# Designing a minibinder for ribosomal protein uL13

The target is the bacterial large ribosomal subunit protein uL13.

Target sequence: MKTFSLKNSEVSRDWVVFDASDKILGRFATKIADKLRGKDKPTFTPHVDGGDFVVVINADKVKVTGNKAEQKKYYKHSLYPGGLKEKSYKEVLESTPERIIENAVKGMLPKNKLGKSIIKKLKVYSGSEHPHESQNPSVWNPKI

Starting binder sequence: MEVWLILEQKGPNQVHLELEPVEEERMSKKDKRLFAKLERAKERTINRLAKVDKDGNPDMSFKQGEALVMAIFREFDKVIAAQ

Folding the sequences together gives this model.
Amino acid sequence: MKTFSLKNSEVSRDWVVFDASDKILGRFATKIADKLRGKDKPTFTPHVDGGDFVVVINADKVKVTGNKAEQKKYYKHSLYPGGLKEKSYKEVLESTPERIIENAVKGMLPKNKLGKSIIKKLKVYSGSEHPHESQNPSVWNPKI
Amino acid sequence: MEVWLILEQKGPNQVHLELEPVEEERMSKKDKRLFAKLERAKERTINRLAKVDKDGNPDMSFKQGEALVMAIFREFDKVIAAQ
């Protein structure tokens, strides 16, 4: 691997499923980001999207520690005057829990075109079901 | 088009701000141009009001970050009004 540089046409991608039930957001988000980037692979190439697809289920059951729910705020804006709404972590968890996990993982990815392509391999679902069974995803239980 | 601006504490005196469209897949060409203007306005406001680390994260408290968010939305109002 010492001088190896992976090309997109050479990438082989697996699909994994992660159950977010009662898992601490900050602890698993870094593992998901690493999986999506392919950092767990010997062929890891920083400028190439060489990672796997990650399916997250039970996003509605994710946990945070300490005061972290109070240290994260979501602001939604309609782009009309006066269209600003502040939403707490709890309110977002009740309405769109997928956003919580997507945002946490996205914050750990490059802020460029590569990171935008990487985040598209993250599929987050608030219940236990997902539509990716045809991809034969394996259960993934990373050490947190 | 609607947008999310997410404020998160990343460390004792460090915050992160992320601007995202609510439904990126539904954005028109005009929406994408407007979003790019909003992203630039966010970055200009951050750079005017804060020191940032190497990753672009403002060196400030979460409470200061809340005030920065409001300053960013004031700049958004100007961008939107110019459309």

Every structure and outcome here comes from computational prediction, and no binding was measured.

## 1. E2D+E8Q

In the starting binder, our first reference, loop residue E2 forms a salt bridge with target K76 and touches S78. E8, on the first strand, lies against target K72. Can we order E2D+E8Q without worrying about losing binding?

Prediction: No, binding likely drops. D2 still touches target K76 and S78 but loses the salt bridge, and Q8 stays against K72. Shortening one acid and neutralizing another may both weaken attraction to these lysines.

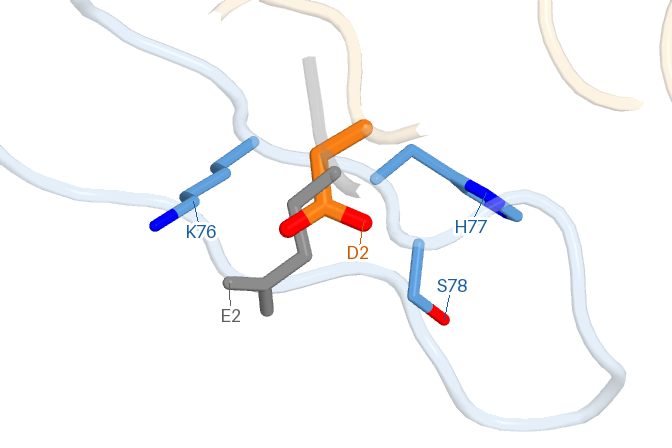
E2D near target K76, H77 and S78, with the old side chain gray, the new one orange and target residues blue. Dashes in these pictures mark polar contacts in a single prediction; the text goes by what most predictions agree on, which may be fewer bonds.

## 2. V3T+W4Y+H16M

On the binder's first strand, V3 pairs backbones with target H77 and touches L79, while W4 covers target Y74, Y75, K76, K87 and R99. Second-strand H16 has no steady contact. Should we expect V3T+W4Y+H16M to leave binding intact, or change it?

Prediction: Change it, for the worse. T3 keeps the pairing but loses target L79, Y4 loses Y75 and K87, and M16 only grazes K111. Reduced nonpolar packing may be responsible, though no single mutation can be blamed.

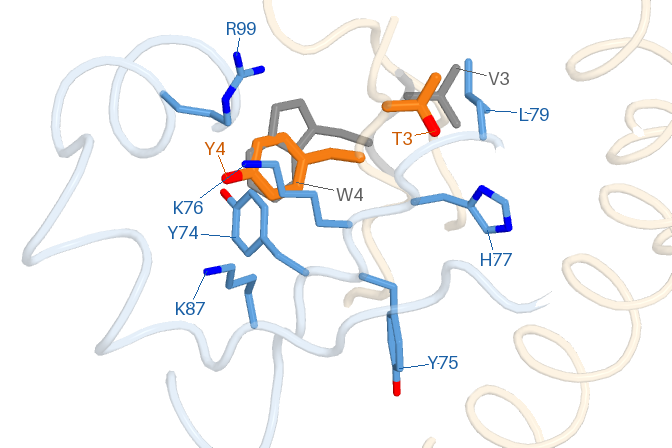
W4Y and V3T with target Y74 through H77, L79, K87 and R99.

## 3. E2K+L34Y+E66M

Binder E2 bridges to target K76, and first-helix L34 brushes target L79. Second-helix E66 bridges to target K73 but sits near the like-charged E86. Should E2K+L34Y+E66M be considered a gain-of-binding variant?

Prediction: No, it is expected to lose heavily, and the complex cannot be modelled with confidence. Removing both acids and placing a lysine beside target K76 plausibly turns attraction into repulsion.

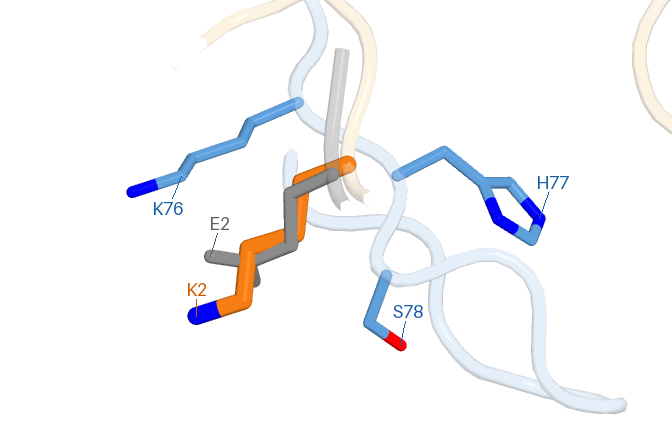
E2K beside target K76, H77 and S78.

## 4. E8L

Binder E8 rests against target K72. Can we safely order E8L?

Prediction: No, binding likely weakens. L8 touches the same lysine, so the contacts do not explain the drop. Glutamate's negative charge may help here even without a steady salt bridge.

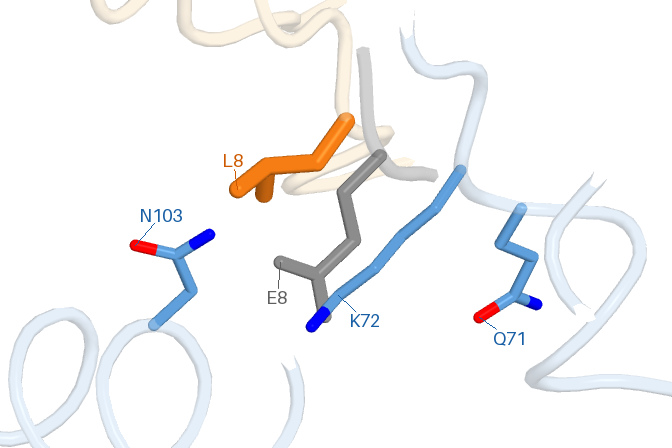
E8L with target Q71, K72 and N103.

## 5. L7Q+E18R+P21V

Binder L7 pairs backbones with target K73. On the second strand, E18 bridges to target K106, and P21 has no steady contact. Should we expect L7Q+E18R+P21V to preserve binding, or change it?

Prediction: Binding should stay about the same. Q7 keeps the pairing and adds a hydrogen bond to target Y75. R18 trades its salt bridge for a hydrogen bond to the backbone of target N103, V21 makes no steady contact, and binder E20 loses its bridge to target R99. Gains and losses may cancel, and the reference stays.

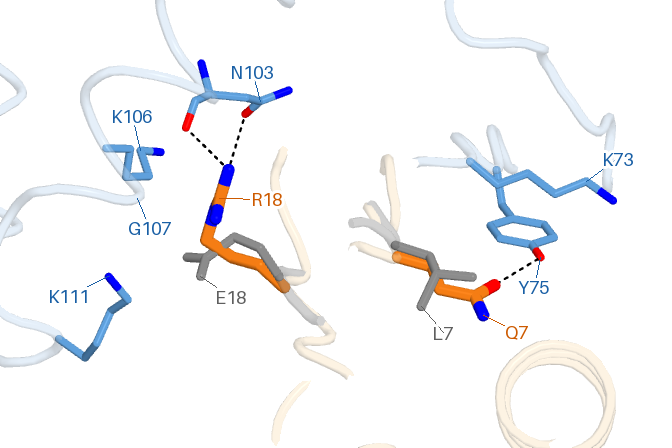
L7Q and E18R with target K73, Y75, N103, K106, G107 and K111.

## 6. H16Y+E20D

Binder H16 lacks a steady partner, while E20, on the same strand, bridges to target R99 and K106. Does H16Y+E20D count as a gain-of-binding variant?

Prediction: Yes, it gains binding in the model and becomes the reference. Y16 packs against target G107, and D20 keeps both bridges. Glycine leaves room for a ring to lie against the target helix, which may explain the gain, though the mutations are not separated here.

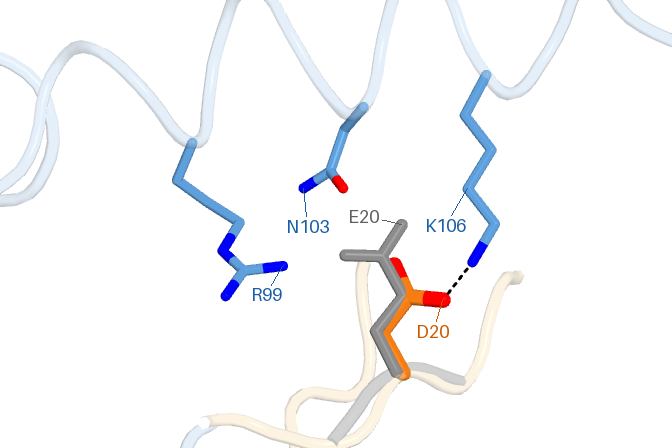
E20D with target R99, N103 and K106.

## 7. W4Y

Binder W4 spreads across target Y74, Y75, K76, K87 and R99. Can we order W4Y alone without fear of losing binding?

Prediction: Yes, binding should hold steady. Y4 keeps all these partners except target Y75, so the smaller ring seems sufficient. This suggests that variant 2 suffered from its other mutations or their combination. The reference keeps W4.

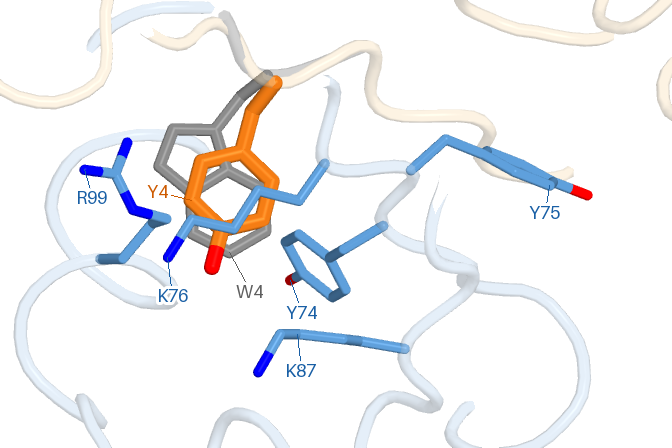
W4Y with target Y74, Y75, K76, K87 and R99.

## 8. V3A+E8D+E66K

In the reference, binder V3 pairs with target H77 and touches L79, E8 now bridges to target K72, and E66 bridges to target K73. Should we expect V3A+E8D+E66K to leave binding intact, or change it?

Prediction: Change it, much for the worse, with no reliable bound structure emerging. Alanine offers less packing, aspartate has less reach, and K66 could repel target K73. Any of these may contribute.

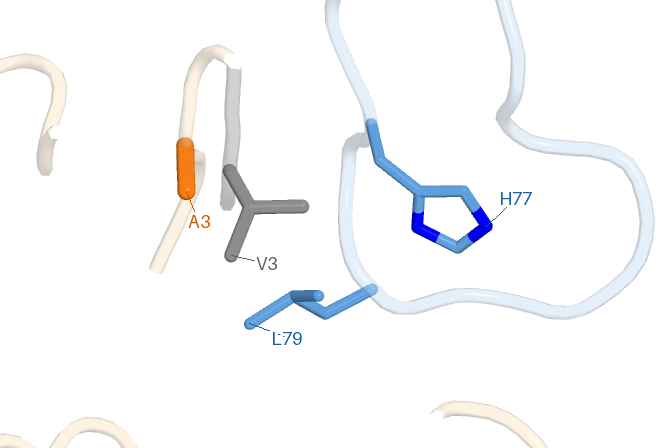
V3A beside target H77 and L79.

## 9. W4Y+Q9E+K10I

Along the binder's first strand, W4 covers the patch around target K76 and R99, Q9 hydrogen-bonds to Q71 through backbone and side chain, and K10 has no steady contact. Should W4Y+Q9E+K10I be considered a gain-of-binding variant?

Prediction: Yes, modelled binding improves, and all three mutations enter the reference. Y4 touches target K76 and R99, E9 leaves Q71 and grazes K68, and I10 packs against G107. Binder L7 loses its pairing with target K73, while E8 gains contact with target N103 and A104.

Closer packing on this target helix may drive the gain. Since W4Y alone is neutral, the other mutations probably matter more.

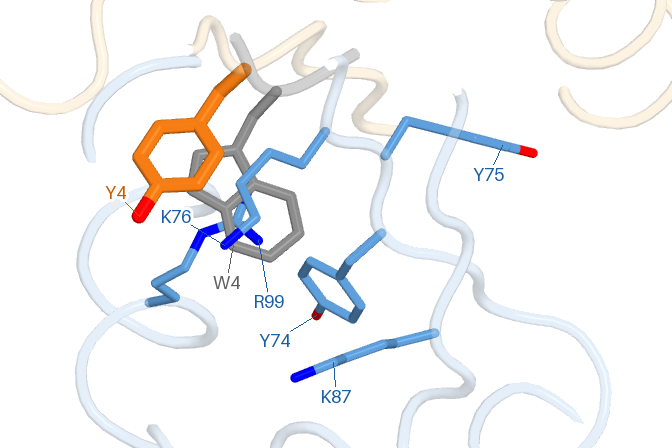
W4Y amid target Y74, Y75, K76, K87 and R99.

## 10. E2W+V3K+I6L

Binder E2 bridges to target K76, V3 contacts target H77 and L79, and first-strand I6 touches target N103. Can we order E2W+V3K+I6L without risking binding?

Prediction: No, binding likely falls sharply, and the binder's placement is uncertain. Tryptophan cannot form the salt bridge, lysine brings charge beside target L79, and leucine favors strands less than isoleucine does. Their individual effects are unknown.

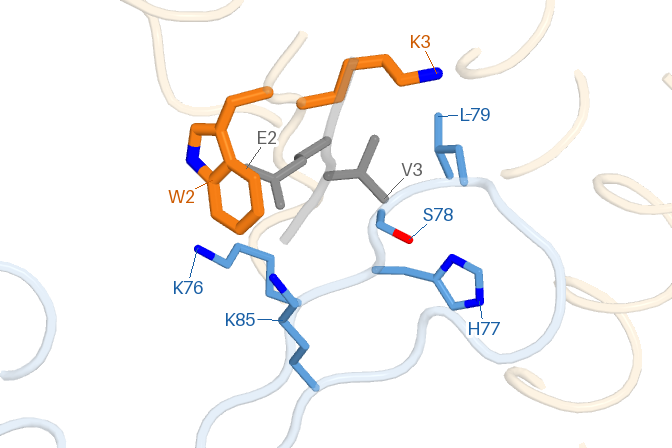
E2W and V3K, overlaid on the reference pose, with target K76 through L79 and K85.

## 11. E2Y+Y4M

Binder E2 and Y4 both touch target K76, with E2 supplying the salt bridge and Y4 also reaching R99. Should we expect E2Y+Y4M to preserve binding, or change it?

Prediction: Change it, with a large expected loss. Y2 touches target K76 and S78 without a bridge, and M4 contacts Y74 in place of K76 and R99. Binder E8 also leaves target N103 and A104. Giving up both the acid and the ring at position 4 apparently outweighs new bridges from binder E18 and D20.

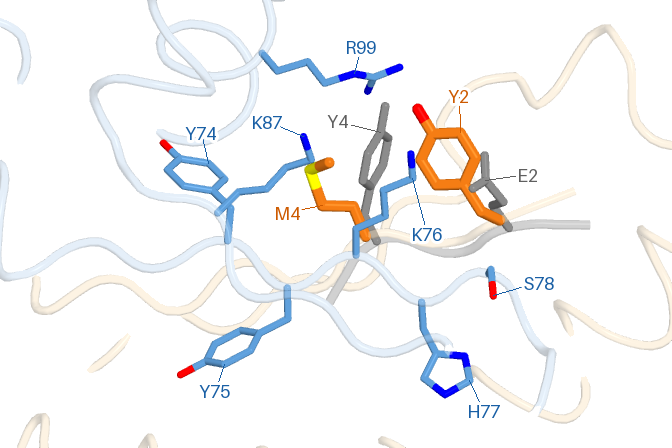
E2Y and Y4M with target Y74 through S78, K87 and R99.

## 12. D20E

Binder D20 now bridges only to target K106. Is D20E, which restores the starting residue, a gain-of-binding variant?

Prediction: Yes, computed binding improves, making this the reference. E20 keeps the bridge and also packs against target K106, probably thanks to its extra methylene. Binder E9 gains a bridge to target K68. The result hints that H16Y drove the gain in variant 6, although the surrounding sequence has since changed.

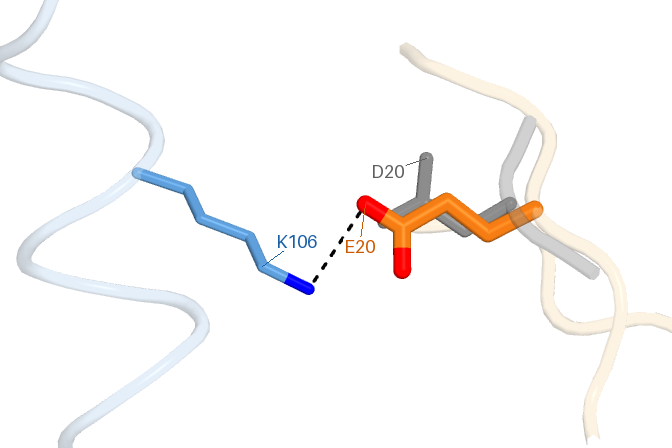
D20E beside target K106.

## 13. I6Q

Binder I6 packs against target N103. Can we order I6Q without worrying about binding?

Prediction: No, binding likely declines. Q6 keeps the contact and adds a hydrogen bond to target N103, while binder M70 loses target Y75. The new bond may not repay the cost of taking an amide out of water and losing a branched, strand-favoring residue.

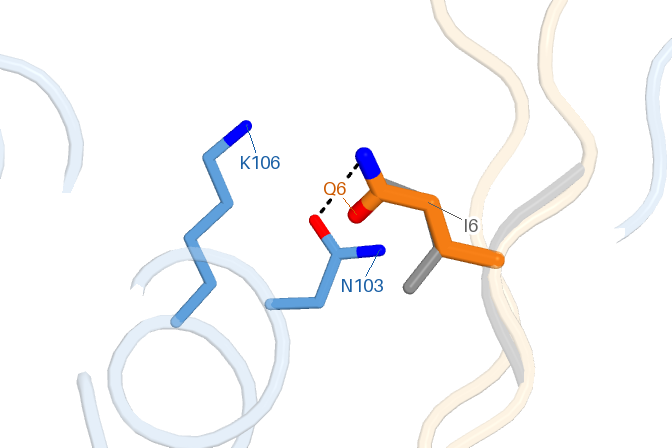
I6Q with target N103 and K106.

## 14. Y16H+R26K

Binder Y16 now lies across target K106, G107 and K111, while loop residue R26 has no steady contact. Should we expect Y16H+R26K to leave binding intact, or change it?

Prediction: Change it, much for the worse. H16 only grazes target K111, K26 finds no steady partner, and the binder shifts, taking I6 and E8 away from target N103. Losing the larger ring is the likelier cause, though R26K is not tested alone.

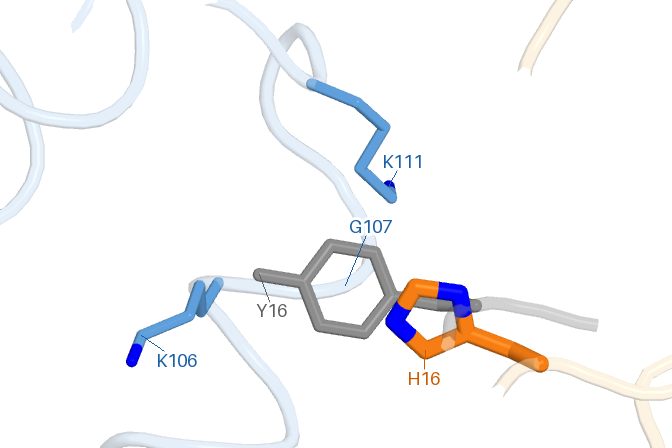
Y16H with target K106, G107 and K111.

## 15. E8P

Binder E8 bridges to target K72 and packs against N103 and A104. Should E8P be considered a gain-of-binding variant?

Prediction: No, a severe loss is expected, and no dependable complex is obtained. Proline removes the charge, as leucine does in variant 4. It also lacks a backbone NH and can distort a strand, which may explain the larger penalty.

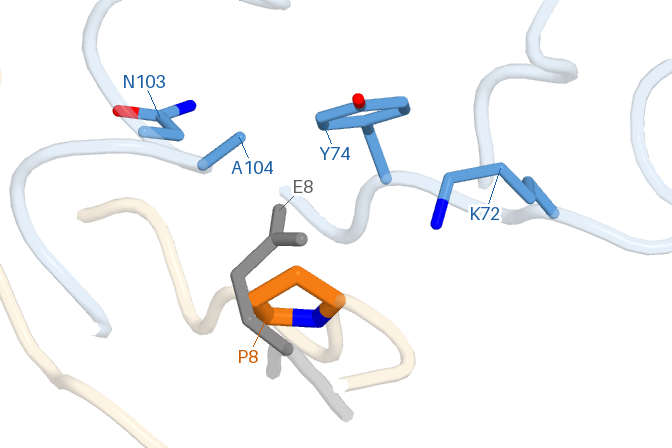
E8P with target K72, Y74, N103 and A104.

## 16. L7F+F73Y

Binder L7 makes a backbone hydrogen bond to target K72. On the binder's second helix, F73 nestles against target Y75, H77 and L84. Can we safely order L7F+F73Y?

Prediction: No, binding likely drops. F7 touches target Y75 but loses the bond to K72. Y73 keeps its packing and adds a hydrogen bond to the backbone of target K76. The bulkier F7 may disturb the strand, or burying Y73's hydroxyl may cost more than it returns.

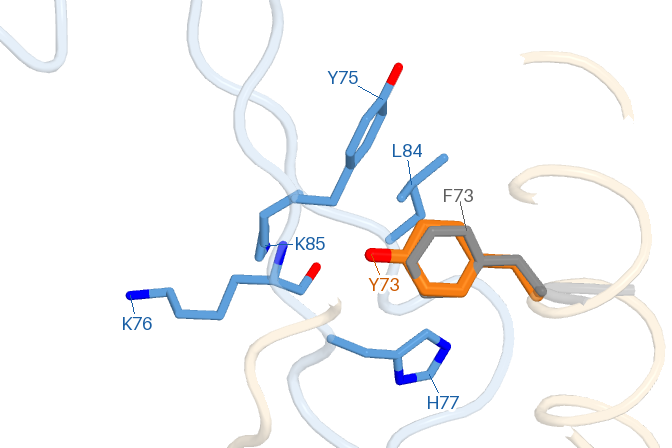
F73Y with target Y75, K76, H77, L84 and K85.

## 17. E8S+Y16F+E20I

Binder E8 and E20 bridge to target K72 and K106 respectively, and Y16 covers target K106, G107 and K111. Should we expect E8S+Y16F+E20I to preserve binding, or change it?

Prediction: Change it, with a steep expected loss and no trustworthy binding pose. Removing both acids is a plausible cause. Phenylalanine keeps the ring, so this tells us little about whether Y16's hydroxyl matters.

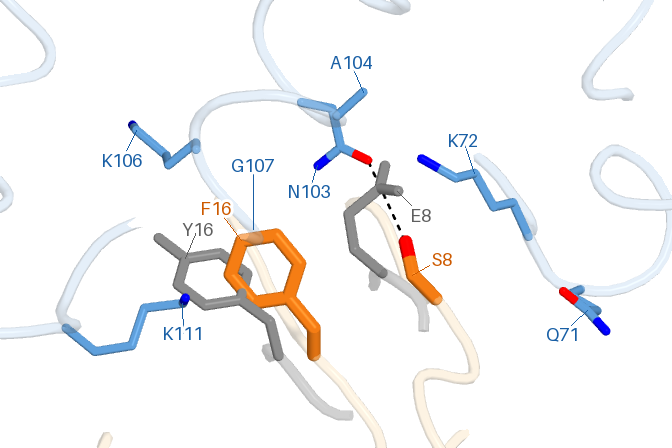
Y16F and E8S with target Q71, K72, N103, A104, K106, G107 and K111.

## What the target wants from a binder

The best design is variant 12, which carries W4Y+Q9E+K10I+H16Y relative to the start. It is predicted to bind far better, and its interface is modelled with confidence.

Final binder sequence: MEVYLILEEIGPNQVYLELEPVEEERMSKKDKRLFAKLERAKERTINRLAKVDKDGNPDMSFKQGEALVMAIFREFDKVIAAQ

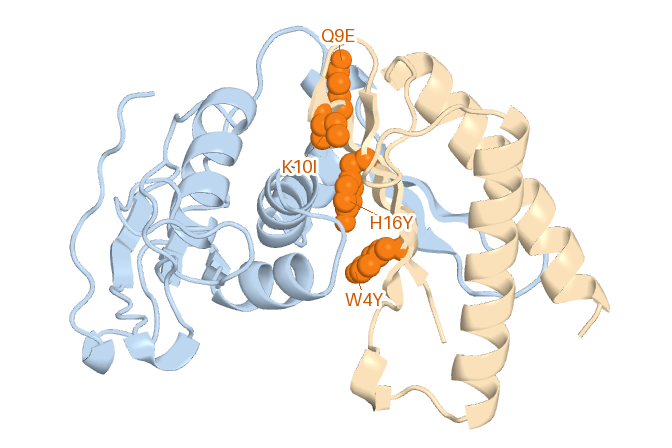
The final complex, with the target pale blue, the binder pale orange and side chains that differ from the start as orange spheres.

The predictions favor a binder strand that pairs with the target's strand, V3 with target H77 and L5 with target Y75. Around it, they favor glutamates facing target lysines: E2 with K76, E8 with K72, E9 with K68, E18 with K111 and E20 with K106. Single mutations support glutamate at positions 8 and 20. Position 2 is only ever changed alongside others, and E18 appears replaceable in one combination.

For packing, the predictions favor tryptophan or tyrosine at binder position 4, isoleucine at 6 against target N103, and I10 and Y16 over target G107. The binder's second helix adds nonpolar V69, M70 and F73 around target Y75 and L84, and I80 by L79, though none is tested alone.

The predictions argue against removing or reversing the negative charge at binder positions 2, 8 and 66, placing proline at 8, or returning to histidine at 16. They also caution against trading nonpolar packing for a hydrogen bond, since an added bond need not improve predicted binding.